Mutational analysis of a minibinder against a CST complex subunit

The target is a subunit of the telomere-capping CST complex from Chloropicon roscoffensis. Its binding site comprises one face of a helix near the C-terminus, together with neighbouring strands and loops.

Target sequence: MSIKHGEPRSVREVVCARSEDEVAQVGTRACALGDSVRIVGRLKTVLSVESVVLEDEGSEVEVDVSLSNPCRFKQGRQYQFIGELEDRRNSLGGGGAADATPILVARIARDVTGLDMALYRAGLKAQERCLREIEERSSGGR

Starting sequence of the 73-residue helical minibinder: GESEEEIIEEAISEAKSIFNSYRSKGFSDKEAKLVALHYVQDMIVEKFLEEGIELEPELDDVLFNKLEKVLSQ

The two are predicted to dock like this:
């Protein structure tokens, strides 16, 4: 089976995910619901046996870990999650807002404590800057 | 399975390809290295966990130094 690795994204990008229609019309690198993504951060809270909160640089996202053994997750350690962005409103049964509250449904969960987060973030920023410039060249007449 | 060294060398080879791609698009040496390193970090984390190899705190420094050395040749 081919494992989908997910696009590397920041926690901030994930929490700002939009519907596919909105992303298509805007033409940006914004995350869409349904996207397969890869994030890294510090585990802030274990909410339940099926759910944790991952934090990075002041942004937080709920991660559905029901496919993993929840006893393995430890507050304060660093984790990589790979999975699909979904709309939590389907789980709450009472959504009122027009836009989604995105959660990550993790297929893969890895303890990456020891990863140099400053270097990782620098890499994400460089990738984002470079991809944005490539898009601008394509759009603005290279 | 693969050894730690084999995984790192495979990752560095991939990083070189990514680096060259970004350089050919006109990005700076520094930018291309950081993007390439970012991809390598993700690949190594996945492979190390598959093989049961623990992440060492200095791994990213080792990867960055190896990448710089390879790209300076």

All structures and binding effects described here are computed rather than measured, and may be mistaken.

In the starting design, binder residues Tyr22, Lys25 and Phe27 gather around the target helix between Cys130 and Arg137. On the binder's second helix, Glu31 forms a salt bridge with target Arg129, while Leu34, Val35 and His38 cover the earlier turns of the target helix. Each mutant is made from, and compared with, the best binder so far, termed the template.

1. Phe27Tyr + Leu37Ile + Glu50Lys in the binder is predicted to weaken binding. In the template, loop residue Phe27 rests against target Cys130, Glu133 and Ile134. On the second helix, Leu37 has no stable partner and Glu50 only grazes target Ile3. The mutant cannot be placed on the target with confidence, so it is unclear whether the added hydroxyl, the altered branching or the charge reversal is responsible. The starting design remains the template.

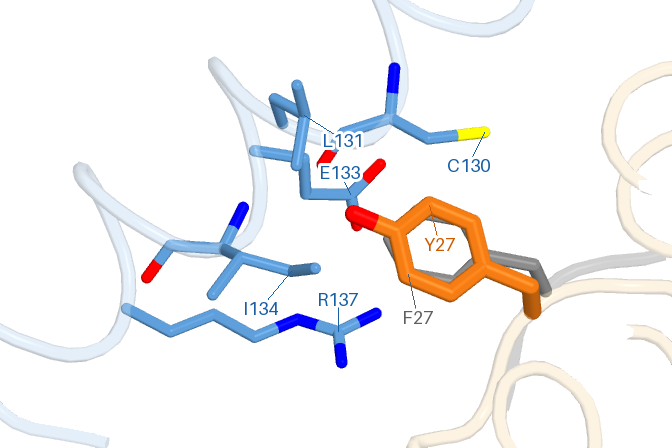
Phe27Tyr overlaid on the earlier design's pose, with the old side chain in gray, the new one in orange, and target Cys130, Leu131, Glu133, Ile134 and Arg137 in blue. Throughout, dashed lines are the polar contacts of just the one model drawn; the text follows the consensus of the predictions, so the two can differ.

2. With His38Phe + Asp60Leu in place, the binder is expected to bind better. Binder Phe38 keeps the histidine's contacts with target Pro8, Tyr120 and Gly123 and extends to Leu124 and Gln127. On the third helix, position 60 gives up a faint contact with target Leu115, which binder Gln41 now meets. A nonpolar ring plausibly suits this largely hydrophobic patch, where glycine leaves room for bulk, although the effects of the two mutations are not separated. Both are carried forward.

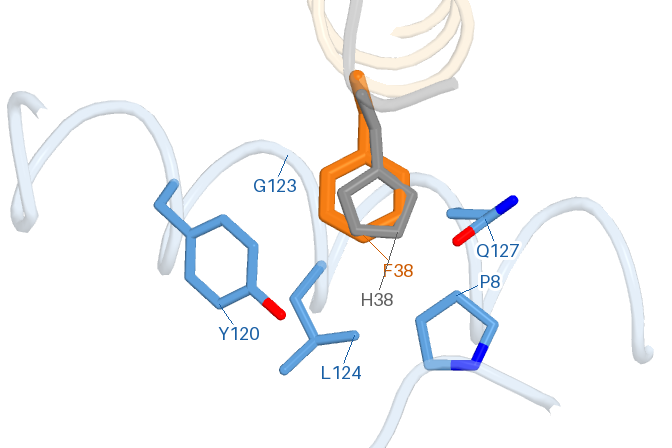
His38Phe with target Pro8, Tyr120, Gly123, Leu124 and Gln127.

3. Following Glu31Asp + Leu34Phe + Glu46Asp, the target is predicted to be bound worse than by the template. Before mutation, binder Glu31 pairs with target Arg129 and touches Cys130, Leu34 lies on target Ala122 and Ala126, and Glu46, further along the second helix, has no lasting contact. A shorter acid might miss the arginine, and a rigid ring might fit the alanines poorly, but no reliable model of the complex is available to confirm either idea. The template is unchanged.

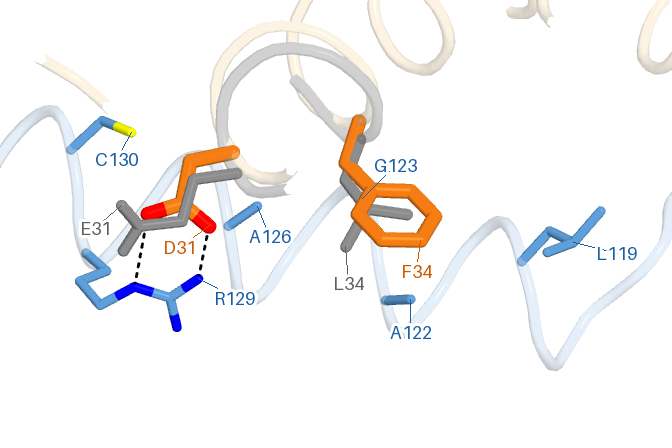
Leu34Phe and Glu31Asp with target Leu119, Ala122, Gly123, Ala126, Arg129 and Cys130.

4. Were the binder to take on Val35Ser + Phe38Met + Pro57Ala, the predicted result would be a large loss of binding. In the template, Val35 sits against target Ala126 and Gln127, Phe38 fills the patch around target Gly123, and Pro57 of the third helix brushes target Gly114. The mutant's placement is uncertain. Losing a nonpolar branch and an aromatic ring on adjacent turns may undermine the packing, although the proline could also matter. The mutations are discarded.

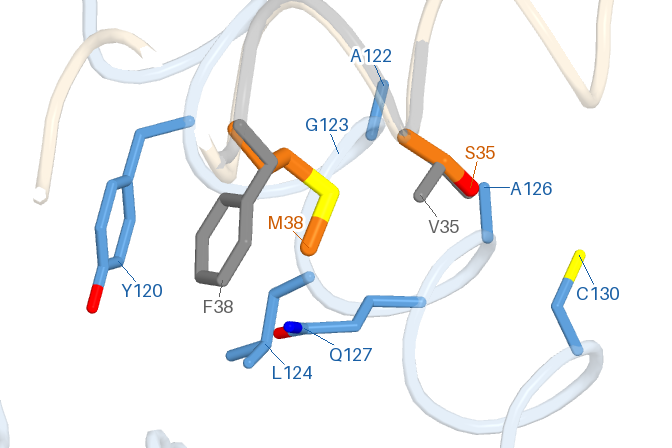
Phe38Met and Val35Ser overlaid on the earlier pose, with target Tyr120, Gly123, Leu124, Ala126 and Gln127.

5. The Asp61Asn mutant is expected to bind about as well as the template. Binder Asp61, on the third helix, makes no consistent contact, and the asparagine only just reaches target Asp116. Removing a negative charge near an acidic residue appears to count for little when the contact is so marginal. The template is retained.

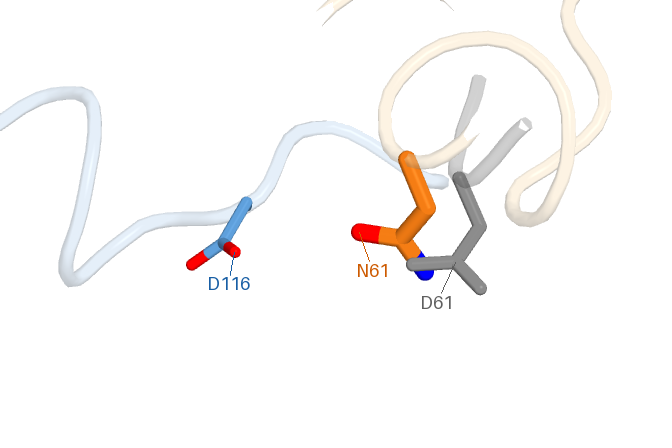
Asp61Asn beside target Asp116, with the old binder superposed on the new pose.

6. Glu46Asp alone is predicted to weaken binding to the target. The mutation keeps the charge and shortens the side chain by a methylene group. Since binder Glu46 has no stable partner and the mutant yields no dependable binding geometry, the contacts do not explain the loss. The mutation is not adopted.

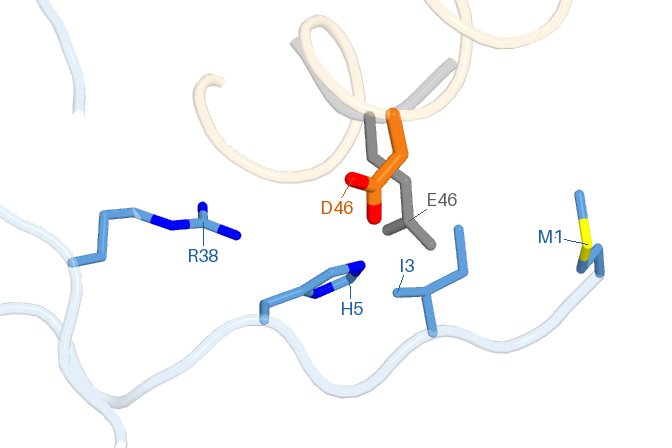
Glu46Asp overlaid on the earlier pose, with target Met1, Ile3, His5 and Arg38.

7. With Glu46Asp + Asp61Asn + Phe64Met in place, modelled binding improves. Binder Asp46 forms salt bridges with Arg38 and Arg110 on the target's strands, where the glutamate has none. On the third helix, Asn61 lightly touches target Gly114, and Met64 lacks the phenylalanine's contact with target Leu119. Because Glu46Asp alone is unfavorable and Asp61Asn alone is neutral, the gain seems to depend on Phe64Met or on the combination. One possibility is that a more flexible residue at 64 lets the acid settle against the arginines. The triple mutant becomes the template.

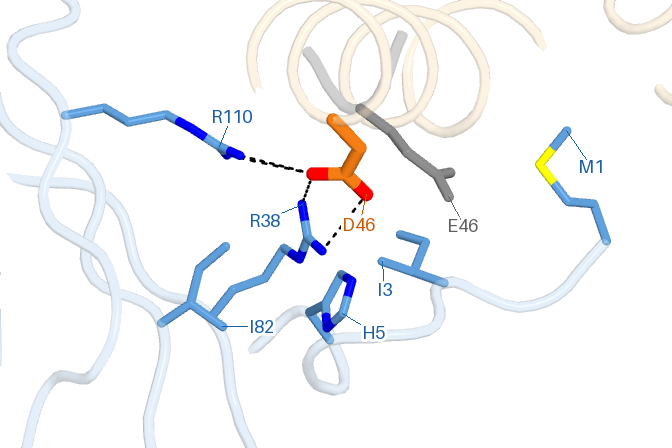
Glu46Asp with target Met1, Ile3, His5, Arg38, Ile82 and Arg110.

8. Following Phe38Pro, the target is expected to be bound less well. The proline still meets target Pro8, Gly123 and Leu124, but no longer Tyr120 or Gln127. Elsewhere, binder Asp46 loses its salt bridge to target Arg38, and binder Pro57 leaves target Thr113. Proline covers less surface than phenylalanine and cannot donate a helical backbone hydrogen bond, which may account for both the local and the distant losses. Phe38 is kept.

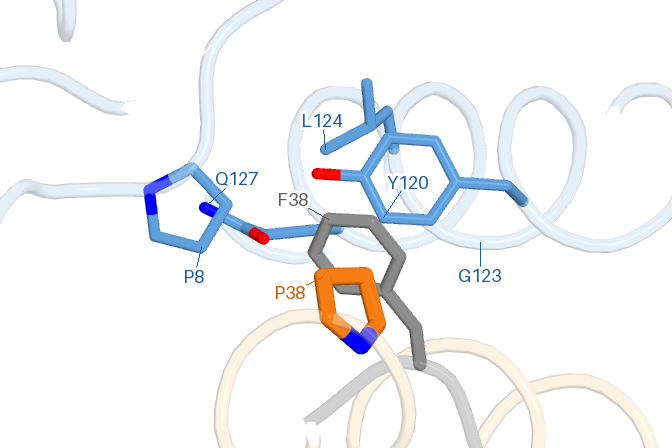
Phe38Pro with target Pro8, Tyr120, Gly123, Leu124 and Gln127.

9. Were the binder to acquire Lys25Gln + Glu31Arg, the computed result would be a loss of binding. Position 25, on the first helix, keeps its backbone hydrogen bond to target Arg137. At position 31, the salt bridge with target Arg129 gives way to a close approach of like charges. The new arginine does lie against target Arg129 and Cys130 and pair with Glu133, but this probably fails to offset the repulsion. Neither mutation is retained.

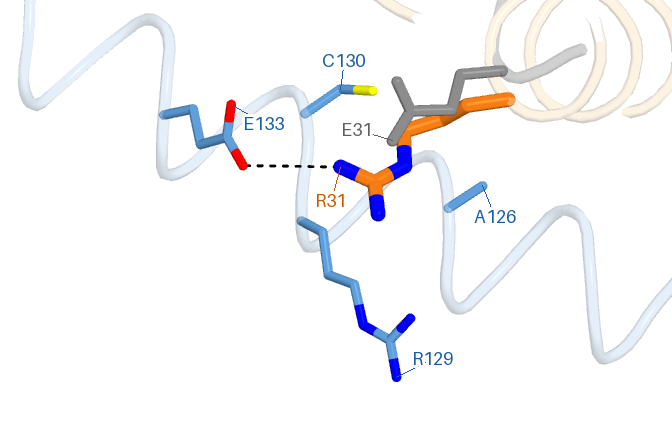
Glu31Arg with target Ala126, Arg129, Cys130 and Glu133.

10. The Glu14Asp + Leu34Ile + Val45Thr mutant is predicted to bind less tightly than the template. Binder position 14, on the first helix, loses a glancing contact with target Met1, while position 45, on the second, goes from skimming target Gln80 and Arg110 to resting on Arg110. Binder Ile34 keeps target Ala122 but loses Ala126. Leucine may span these alanines better than its β-branched isomer, though the cost cannot be assigned to one mutation. The template stands.

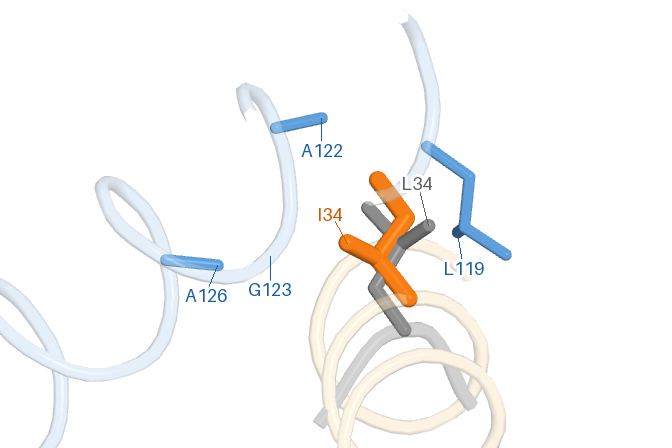
Leu34Ile with target Leu119, Ala122, Gly123 and Ala126.

11. Asp42Glu in the binder is predicted to strengthen binding greatly. The aspartate, on the second helix, contacts only target Ile3. Glutamate preserves that contact, lies along target Arg38 in a salt bridge, and hydrogen-bonds to target Gln80. Its extra methylene apparently lets it reach nonpolar and polar partners at once. Binder Asp46 also gains a hydrogen bond to the backbone of target Lys4, and binder Glu31 and Pro57 meet target Cys130 and Leu115 respectively, although binder Leu49 leaves target Arg110. This mutant becomes the template.

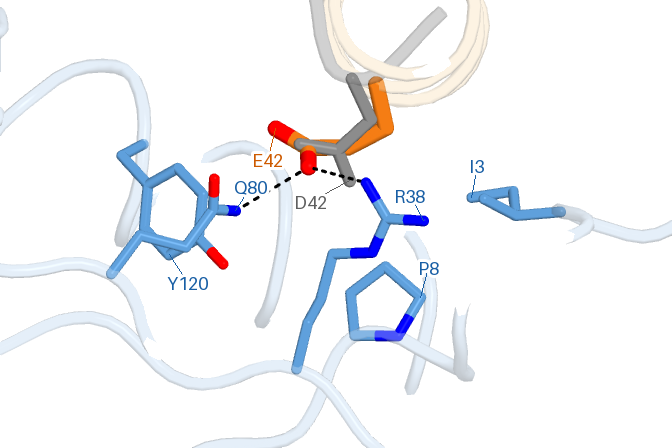
Asp42Glu with target Ile3, Pro8, Arg38, Gln80 and Tyr120.

12. With Leu34Lys + Glu42Asp + Glu50Lys in place, the binder is expected to bind far worse. Lys34 brings a charge to a nonpolar patch, keeping target Ala126 but losing Ala122. Asp42 retains the polar bonds to target Arg38 and Gln80 without the packing against Ile3 and Arg38, and Lys50 forfeits a salt bridge with target Lys4. Binder Tyr22, Tyr39 and Val45 also lose contacts. All three mutations may contribute, and none is carried forward.

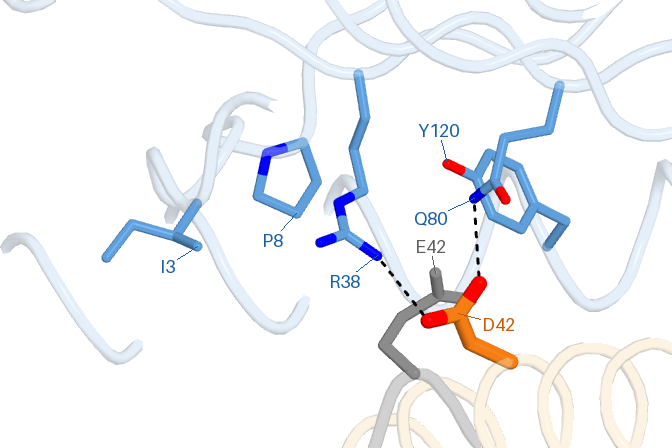
Glu42Asp with target Ile3, Pro8, Arg38, Gln80 and Tyr120.

13. Following Leu49Met + Leu55Ile + Asn65Ala, the target is predicted to be bound better. The mutated positions explain little. Met49, on the second helix, contacts target Ile108 as leucine does. Loop position 55 trades a backbone hydrogen bond with target Arg110 for a faint touch, and position 65, on the third helix, stays unengaged. The benefit may be indirect, since binder Asn61 and Met64 now settle against target Asp116 and Leu119 respectively. All three mutations enter the template.

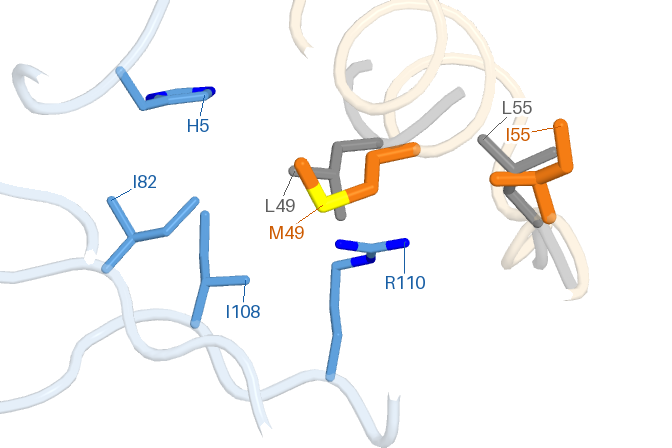
Leu49Met and Leu55Ile with target His5, Ile82, Ile108 and Arg110.

14. Were the binder to take on Glu31Phe + Glu42Gln + Leu60Gln, predicted binding would be essentially unchanged. Phe31 replaces a salt bridge with packing against target Arg129 and still meets Cys130. Gln42 gives up the salt bridge to target Arg38 and the bond to Gln80, but hydrogen-bonds to Arg38 and lies against it, Ile3 and Pro8. Gln60 firms up a slight contact with target Leu115 and bonds to Arg110. With other contacts gained and lost nearby, the new interactions seem to balance the missing charge pairs. The template is kept.

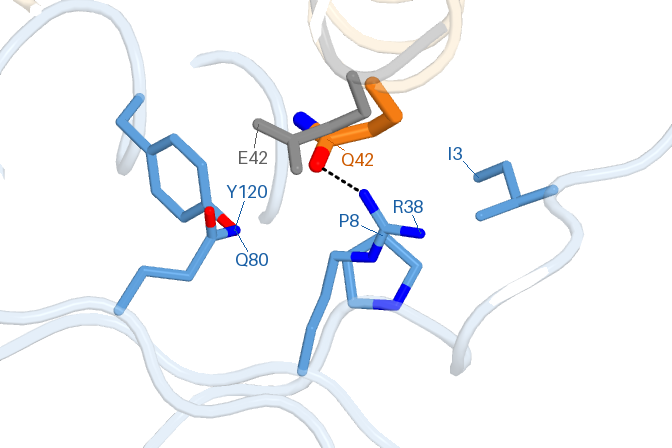
Glu42Gln with target Ile3, Pro8, Arg38, Gln80 and Tyr120.

15. The Leu34Trp + Glu42Asp + Asn61His mutant is expected to bind much less tightly. Trp34 keeps target Ala122 but exchanges Ala126 for Leu119, and Asp42 holds only target Gln80, losing Ile3 and Arg38. In the template, Asn61 hydrogen-bonds to the backbone of target Gly114 and Asp116 and rests on Leu115 and Asp116, whereas His61 has no stable contact. Binder Tyr22 and Lys25 also part from target Ile134, and Phe27 from target Arg137, suggesting a disturbance across the interface. The mutant is set aside.

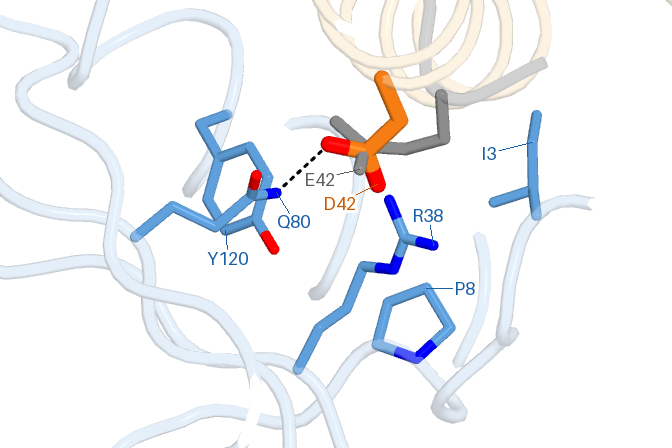
Glu42Asp shown among target Ile3, Pro8, Arg38, Gln80 and Tyr120.

16. Phe38Ala + Asp46Glu + Ile55Leu is predicted to weaken binding. Binder Ala38 abandons the patch around target Gly123 and touches only Leu119. Position 46 switches from target Lys4 and Arg38 to Gln80 and Arg110, and position 55 loses its faint contact with target Arg110. The whole binder shifts, making some new contacts but separating its Glu42 from target Ile3. Loss of the ring as an anchor is a likely, though not isolated, cause. The template is unchanged.

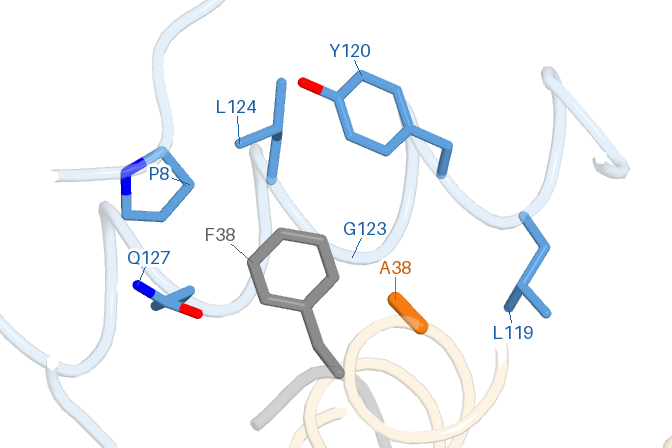
Phe38Ala with target Pro8, Leu119, Tyr120, Gly123, Leu124 and Gln127.

17. With Val35Tyr + Asn61His in place, modelled binding is far worse. Binder Tyr35 meets target Gln127 instead of Ala126 and Cys130, and His61 again lacks the asparagine's bonds to the target backbone. As in mutant 15, binder Tyr22, Lys25 and Phe27 lose contacts at target Ile134 and Arg137. The shared pattern points to the histidine, although tyrosine may also be too large for the valine's position. Neither mutation is kept.

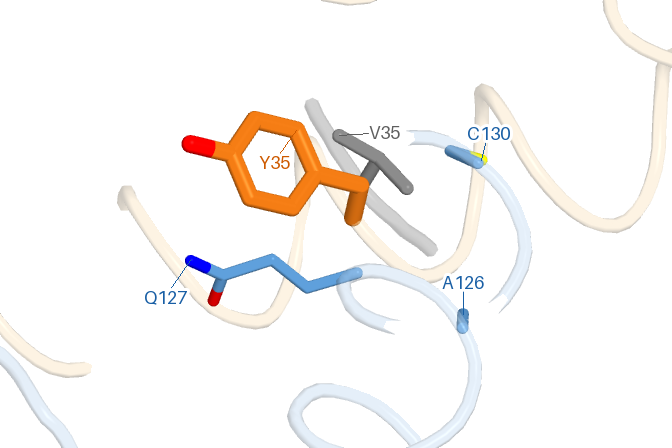
Val35Tyr with target Ala126, Gln127 and Cys130.

The best design overall is mutant 13, which carries His38Phe + Asp42Glu + Glu46Asp + Leu49Met + Leu55Ile + Asp60Leu + Asp61Asn + Phe64Met + Asn65Ala. It is predicted to bind far better than the starting design, and its interface is modelled with confidence.

Final sequence: GESEEEIIEEAISEAKSIFNSYRSKGFSDKEAKLVALFYVQEMIVDKFMEEGIEIEPELLNVLMAKLEKVLSQ

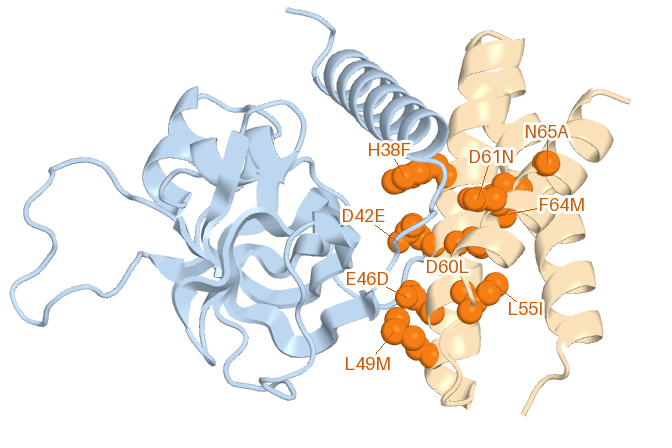
The final complex, with the target in pale blue, the binder in pale orange and the side chains that differ from the start as orange spheres.

Along the target helix, the predictions favor a largely nonpolar binder surface. Its centre is a phenylalanine at 38, lying over target Gly123 and reaching Pro8, Tyr120 and Leu124. Moderately sized aliphatic residues, Leu34 and Val35, cover target Ala122, Ala126 and Cys130, while binder Tyr22 and Phe27 flank target Ile134. Glutamate at 31 complements target Arg129, though phenylalanine is tolerated there in one combination.

On the strands and loops, the predictions favor polar side chains of suitable length. The clearest case is glutamate at binder position 42, which spans target Ile3, Arg38 and Gln80, with glutamine tolerated alongside other mutations. Binder Asp46 and Glu50 pair with target Arg38 and Lys4, and Asn61 bonds to the target backbone at Gly114 and Asp116, although neither Asp46 nor Asn61 helps when introduced alone. Binder Val45, Met49, Pro57 and Met64 supply the surrounding packing. The predictions disfavor proline at 38 and aspartate at 42. On the less direct evidence of combined mutations, they also argue against other losses of the ring at 38, positive charge at 31, 34 or 50, aromatic bulk at 34 or 35, and histidine at 61.